Substitutions in a minibinder against an HTH asnC-type domain-containing protein

The target was an HTH asnC-type domain-containing protein from Pseudomonadota.

Target sequence: MDEYDRKILSVLSIEGRISMTALGERVGLSKTPVTARVKRLEEEGVITGYRATLSASKLGVEHIAFLEVKLSDTREKALDAFNQAVRAIPEVEACHMIAGGFDYLIKVRTSDIFAYRQVLGEQLSRLPNVASTSTYISMQSVVDTAPIDL

Starting binder sequence: DEKFWEALNRLYLEFKKIVDPNPNLKAAIYFEPGDFDNVSEVQVLMYYDGILTIYTYRFEDGELILVSEEEQ

Folding the sequences together gives this model.
Amino acid sequence: MDEYDRKILSVLSIEGRISMTALGERVGLSKTPVTARVKRLEEEGVITGYRATLSASKLGVEHIAFLEVKLSDTREKALDAFNQAVRAIPEVEACHMIAGGFDYLIKVRTSDIFAYRQVLGEQLSRLPNVASTSTYISMQSVVDTAPIDL
Amino acid sequence: DEKFWEALNRLYLEFKKIVDPNPNLKAAIYFEPGDFDNVSEVQVLMYYDGILTIYTYRFEDGELILVSEEEQ
Repeated sequence: MDEYDRKILSVLSIEGRISMTALGERVGLSKTPVTARVKRLEEEGVITGYRATLSASKLGVEHIAFLEVKLSDTREKALDAFNQAVRAIPEVEACHMIAGGFDYLIKVRTSDIFAYRQVLGEQLSRLPNVASTSTYISMQSVVDTAPIDL
Repeated sequence: DEKFWEALNRLYLEFKKIVDPNPNLKAAIYFEPGDFDNVSEVQVLMYYDGILTIYTYRFEDGELILVSEEEQ
């Protein structure tokens, strides 16, 4: 990873639709070597993909809740079952295992509190081995760069 | 049960009116057990200028009623 690669990644992280010619101009390479570098970074898995960044506001999905989950069973098999099940919930934007007074912190994105209620009651409550949960409803997103999946 | 979520939505919208125009205010609504059982208590956590204020509401007869306001 050299300085050309780092600058290429920096530009692409913001302008994913930039042409190879324009990218080359930005980083000080002609089209051929910059294209080769981008291809290599993709093949090596440094660039994992390209996607549109979406407005939660204009899509009507600004409601964020954080759910603390305590499991009744934290043995490896129970954790694996929980991890598999939580991956299947599309409204779950992030789920992290936590060492502390609870076992998981889950970020849930919905259109409003009523949609959150539906996800909580129909999907989150059915996750395996849940003993208790606590909800924090976010009132303000100061920084949130998470991808929105539709 | 539906009355709780309606009252919670009203509380949420009330605090949004305070928070949205004030970028230096930080707030969250907290409740437990917030998922599967009857929820009897909701807290609004407000942070401004180094001071955390906790507003505690009790759910009674279809309404969230303010029962305390404490600074940390």

All structures and binding outcomes here are computational predictions, and none has been measured.

A28V, in the binder's first strand, left predicted binding about where it was. Alanine only grazed target I137 and M139, whereas valine rested against target Y136. A branched hydrophobic side chain generally suits a strand next to an aromatic ring, but it brought no clear advantage in this variant, and the starting design remained the parent.

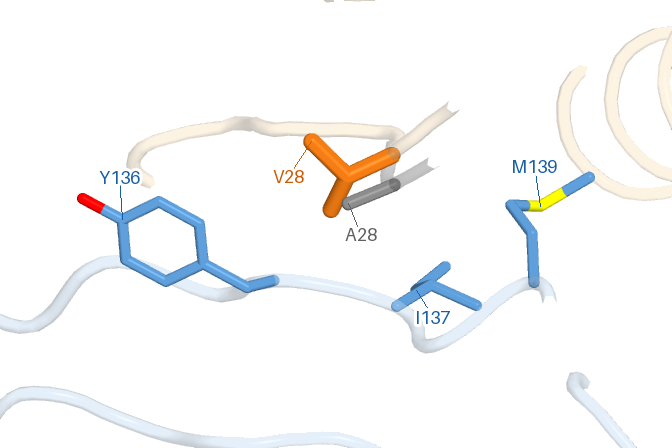
Binder A28V with target Y136, I137 and M139, showing the old side chain in gray, the new one in orange and target residues in blue. Each close-up shows one of several predicted models, with close polar atoms joined by dashes; the discussion ignores those that don't recur across predictions.

K26D/P33S was predicted to strengthen binding greatly and became the parent. Binder position 26 only brushed target Q140 with either charge. In the loop after the first strand, however, proline had hardly reached target T133, while serine formed backbone hydrogen bonds with it and side-chain hydrogen bonds with target T133 and T135. Serine has a backbone NH and a hydroxyl, both missing in proline, so it is a plausible source of the gain, although it was not tested alone. Binder F15, L25 and Y30 also gained interactions with target M139, Q140 and S134, respectively.

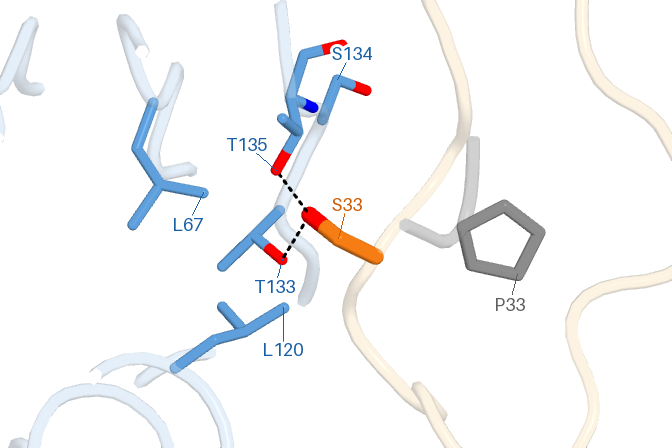
Binder P33S with target L67, L120, T133, S134 and T135.

E32D made no appreciable difference to the prediction and was not kept. Both acids, at the end of the binder's first strand, had only marginal contact with target T133 and S134, so shortening the side chain probably had little to disturb.

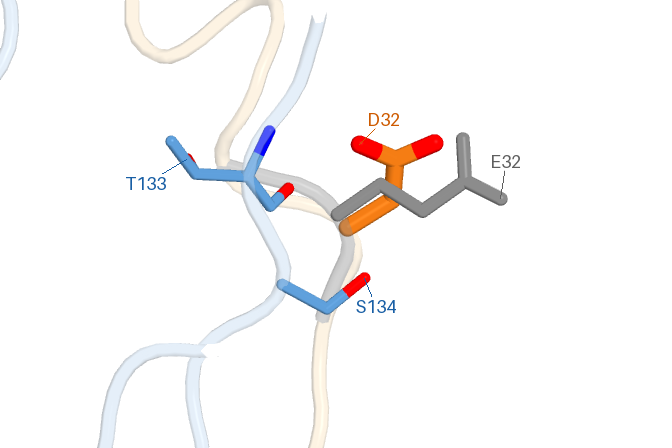
Binder E32D beside target T133 and S134.

A28V, now made on the K26D/P33S parent, came out ahead in the prediction and was carried forward. Valine again replaced a glancing contact with target I137 by packing against target Y136, and neighboring binder A27 settled against target M139. Perhaps the extra nonpolar surface paid off only once the end of the strand was better anchored.

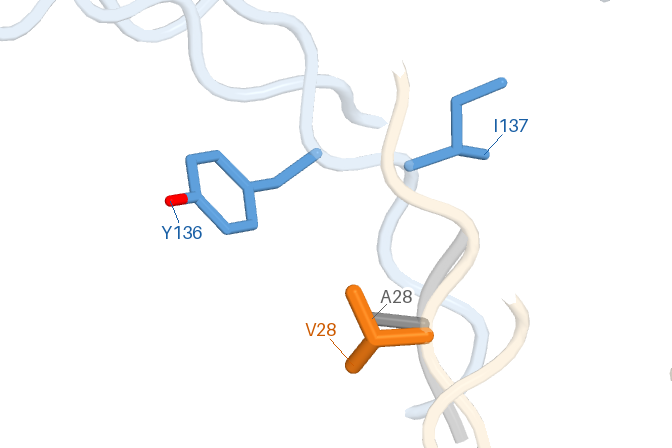
Binder A28V beside target Y136 and I137.

With D26E/F31Y/F36R, predicted affinity decreased sharply, and the variant was dropped. The binder could not be placed reliably on the target, leaving no new contacts to interpret. In the parent, F31 lay against target T135 and paired with its backbone, while loop residue F36 covered target L120. Adding a hydroxyl to one site and a charge to the other may have spoiled nonpolar packing, but the three substitutions cannot be separated.

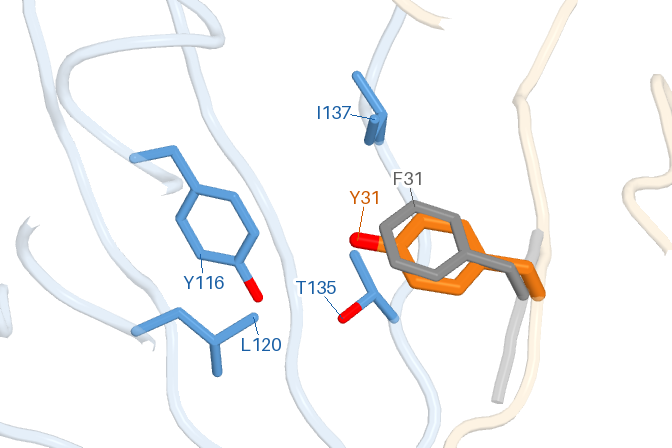
Binder F31Y with target Y116, L120, T135 and I137.

A27L/Y30N/S33D fell far behind the parent in the prediction. On the binder's first strand, L27 still met target M139, and N30 still met target Y136 while hydrogen bonding to S134 and T135. Binder D33 kept its backbone bonds to target T133 but lost those made by the serine hydroxyl, and binder G34 also let go of T133. A loosened loop is one possible cause. Crowding by leucine is another, since binder F15 lost contact with target M139.

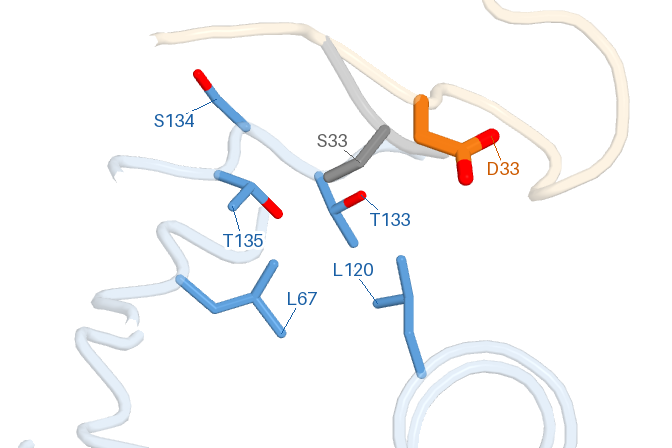
Binder S33D among target L67, L120, T133, S134 and T135.

V19W/D26R/G34N was expected to hurt binding and was set aside. In the binder's helix, V19 had touched both target M139 and Q140, but tryptophan retained only M139. Binder R26 found no lasting partner, and L25 lost its bond to target Q140. In the loop, N34 reached target S132 and bonded to T133 through its side chain, giving up glycine's backbone bonds. That may have been a poor exchange, though any of the three could have contributed.

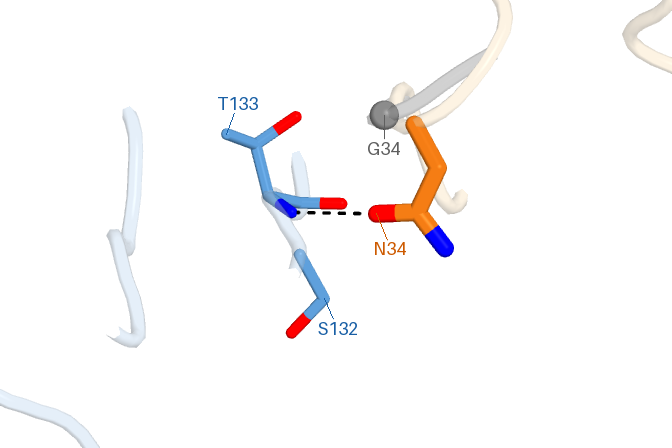
Binder G34N next to target S132 and T133.

L8Y was predicted to weaken binding severely, so leucine stayed. Either side chain at this helix position sat against target I113, but with tyrosine the surrounding contacts shifted. Binder N9 gained I113, while W5, Y12 and F15 lost target L120, I113 and M139, respectively. The larger, stiffer ring seems to have changed how the helix seated on the target.

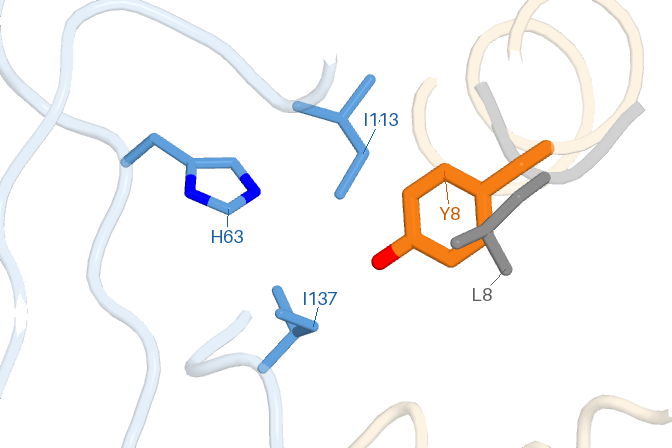
Binder L8Y with target H63, I113 and I137.

G34T lowered predicted affinity and was not retained. Glycine's backbone hydrogen bonds to target T133 disappeared, and threonine merely skimmed target A131. Asparagine had lost the same bonds, which suggests that this loop relies on a backbone shape or close approach that is easiest without a side chain.

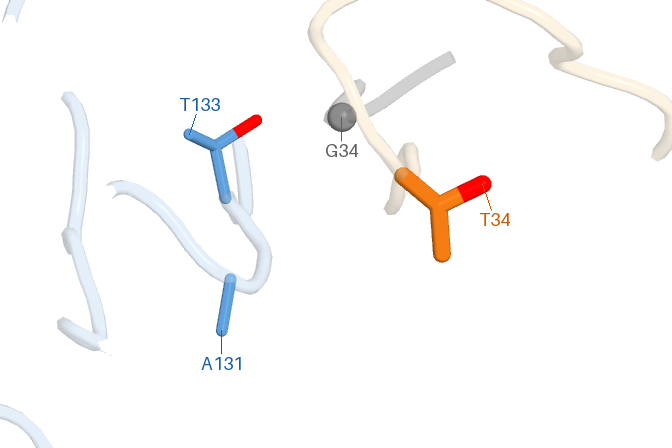
Binder G34T with target A131 and T133.

E2W/S33R came out behind in the prediction, leaving the parent in place. Near the start of the binder's helix, tryptophan lay against target R117, which glutamate had scarcely reached. Arginine at binder position 33 kept backbone pairing with target T133 but none of serine's side-chain bonds, and binder Y30 and G34 lost their hydrogen bonds to target S134 and T133. The losses around the loop probably outweighed anything the tryptophan added.

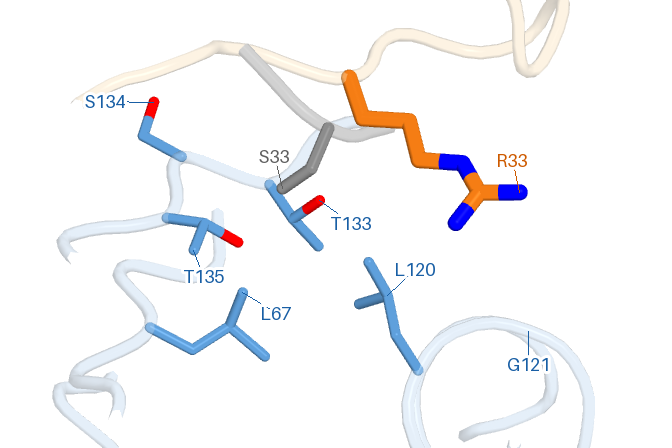
Binder S33R with target L67, L120, G121 and T133 through T135.

L8F was predicted to diminish binding greatly and was discarded. Phenylalanine kept target I113 and even reached I137, but binder F15 and V19 came away from target M139, and L25 lost its backbone bond to target Q140. As phenylalanine and tyrosine both fared badly, ring bulk is a likelier explanation than tyrosine's hydroxyl.

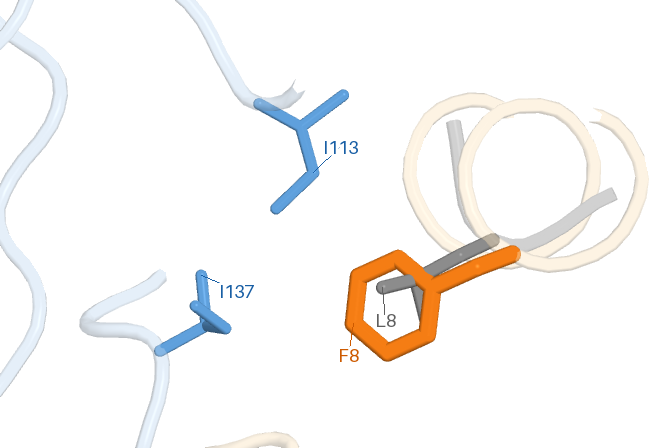
Binder L8F beside target I113 and I137.

E32D, retried with V28 in the parent, was level in the prediction, and glutamate stayed. As before, neither side chain did more than brush target T133 and S134.

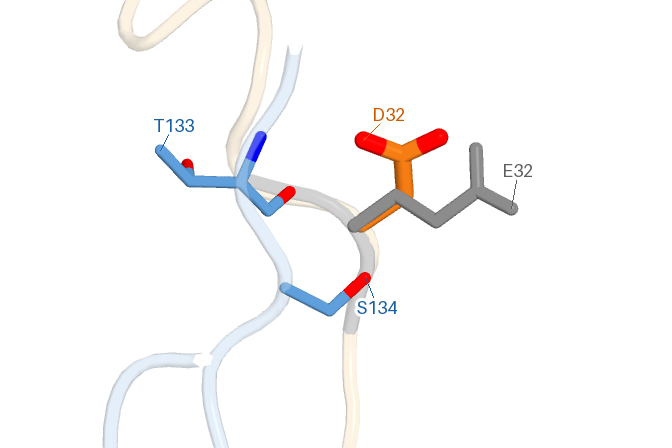
Binder E32D with target T133 and S134.

For D1E/L8Y/V28F, predicted affinity fell steeply, and none of the three was kept. The binder's N-terminal acid still formed a salt bridge with target R117, Y8 still met target I113, and F28 still met target Y136. Elsewhere, binder Y12 and F15 lost target I113 and M139, just as with L8Y alone, and W5 lost target F114. The tyrosine could account for the decline, so little can be concluded about the other two substitutions.

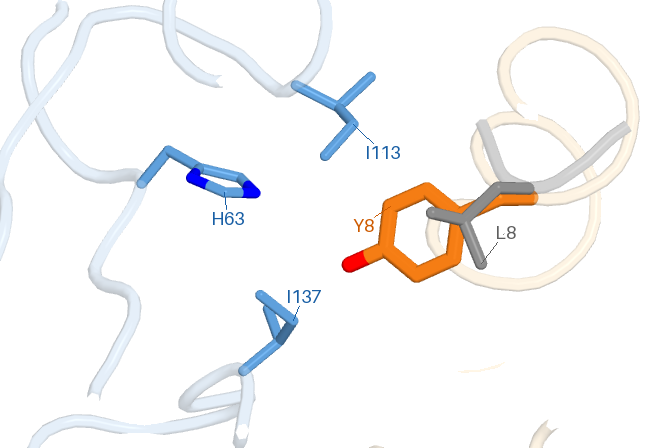
Binder L8Y among target H63, I113 and I137.

L25M/F36I/M46L was predicted to boost binding and became the parent. M25, in the binder's first strand, preserved the backbone bond to target Q140, and I36 offered target L120 a smaller hydrophobic partner. Position 46, in the binder's second strand, had no persistent target contact before or after. Binder E32 took over from Y30 in hydrogen bonding to target S134, and V19 lost target M139. These contacts do not explain the gain or single out one substitution.

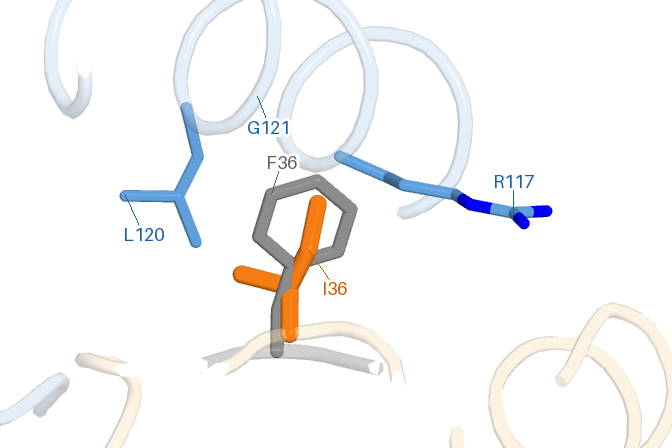
Binder F36I with target R117, L120 and G121.

Y12R/S33A was expected to hurt binding badly and was not adopted. From the binder's helix, Y12 had spanned target H63, I113, I137 and M139, a largely nonpolar patch suited to an aromatic ring. Arginine reached only M139. Binder A33 kept the backbone bonds to target T133 but had no hydroxyl to offer T133 and T135. Both substitutions removed interactions, so both may have mattered.

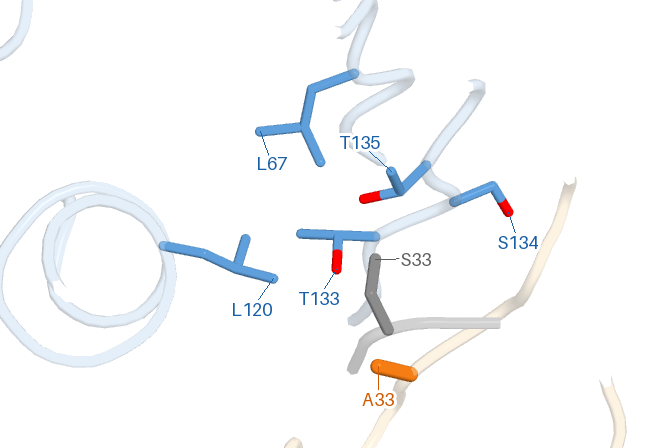
Binder S33A with target L67, L120, T133, S134 and T135.

The prediction put A27L/Y30M far behind, and the parent was unchanged. Binder L27 remained on target M139, which gained binder K16 as a packing partner but lost F15. Binder M30 kept target Y136 but lacked tyrosine's contact with target S134. Leucine may have crowded M139, yet both variants containing A27L also replaced Y30, so losing that ring is an equally reasonable explanation.

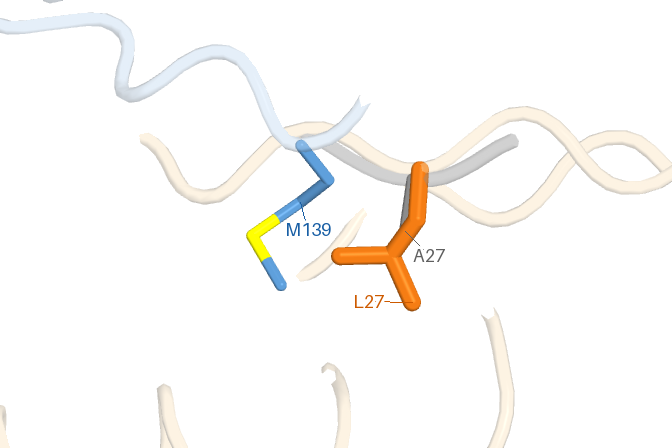
Binder A27L next to target M139.

K3A/E6Y left predicted affinity essentially unchanged and was not carried forward. In the binder's helix, position 3 had no consistent target contact as lysine or alanine, and position 6 leaned on target F114 as glutamate or tyrosine. Offering F114 an aromatic partner there apparently added little.

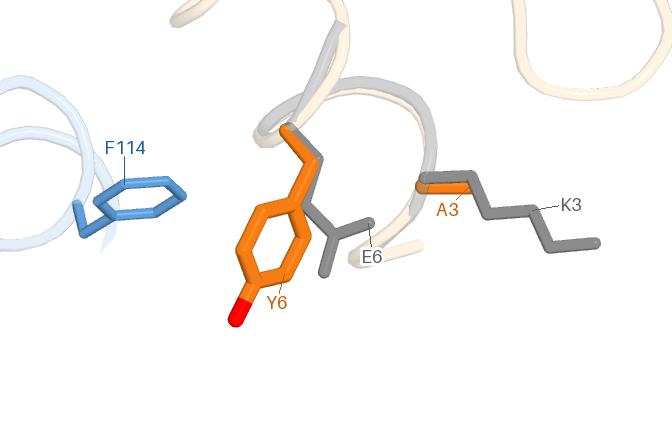
Binder E6Y and K3A with target F114.

V19L/V28K/F31D was predicted to weaken binding drastically and was rejected. No dependable bound arrangement emerged, so only the parent's contacts offer clues. There, V19 met target Q140, V28 met target Y136, and F31 lay across target T135 and I137. Putting charges at the two hydrophobic strand positions probably sacrificed packing, and aspartate also tends to be a poor strand former, but no single substitution can be blamed.

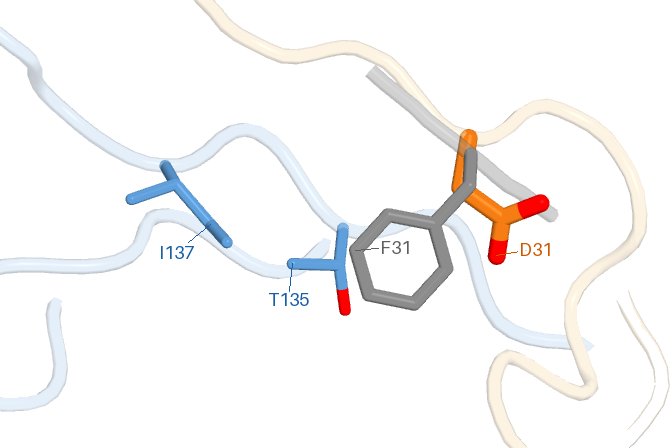
Binder F31D beside target T135 and I137.

The best design overall was the parent carrying L25M/K26D/A28V/P33S/F36I/M46L. It came out far ahead of the starting design in the prediction, with a confidently modelled interface.

Final binder sequence: DEKFWEALNRLYLEFKKIVDPNPNMDAVIYFESGDIDNVSEVQVLLYYDGILTIYTYRFEDGELILVSEEEQ

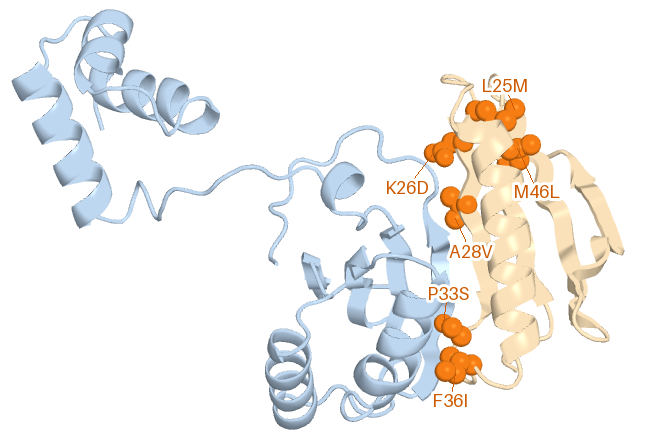
The whole final complex, with the target in pale blue, the binder in pale orange and side chains that differ from the start as orange spheres.

The predictions favored a binder that paired its backbone with the target strand from T133 to I137, using binder I29, F31, S33 and G34. The preferred loop had serine at 33, whose hydroxyl bonded to target T133 and T135, followed by glycine at 34. Along the binder strand, valine at 28 against target Y136 helped once K26D/P33S was present. The best design also kept a small A27 at target M139, aromatic Y30 and F31, and a hydrophobic residue at 36 against target L120, although those positions were only changed in combination.

On the binder's helix, the favored arrangement had W5 against target I113, F114 and R117, leucine at 8 against I113, and the rings of Y12 and F15 around target M139. The clearest things to avoid were an aromatic ring at binder position 8 and replacing G34. Variants with several substitutions also argued, less directly, against losing S33, putting charges at 12, 28, 31 or 36, and enlarging A27 while replacing Y30.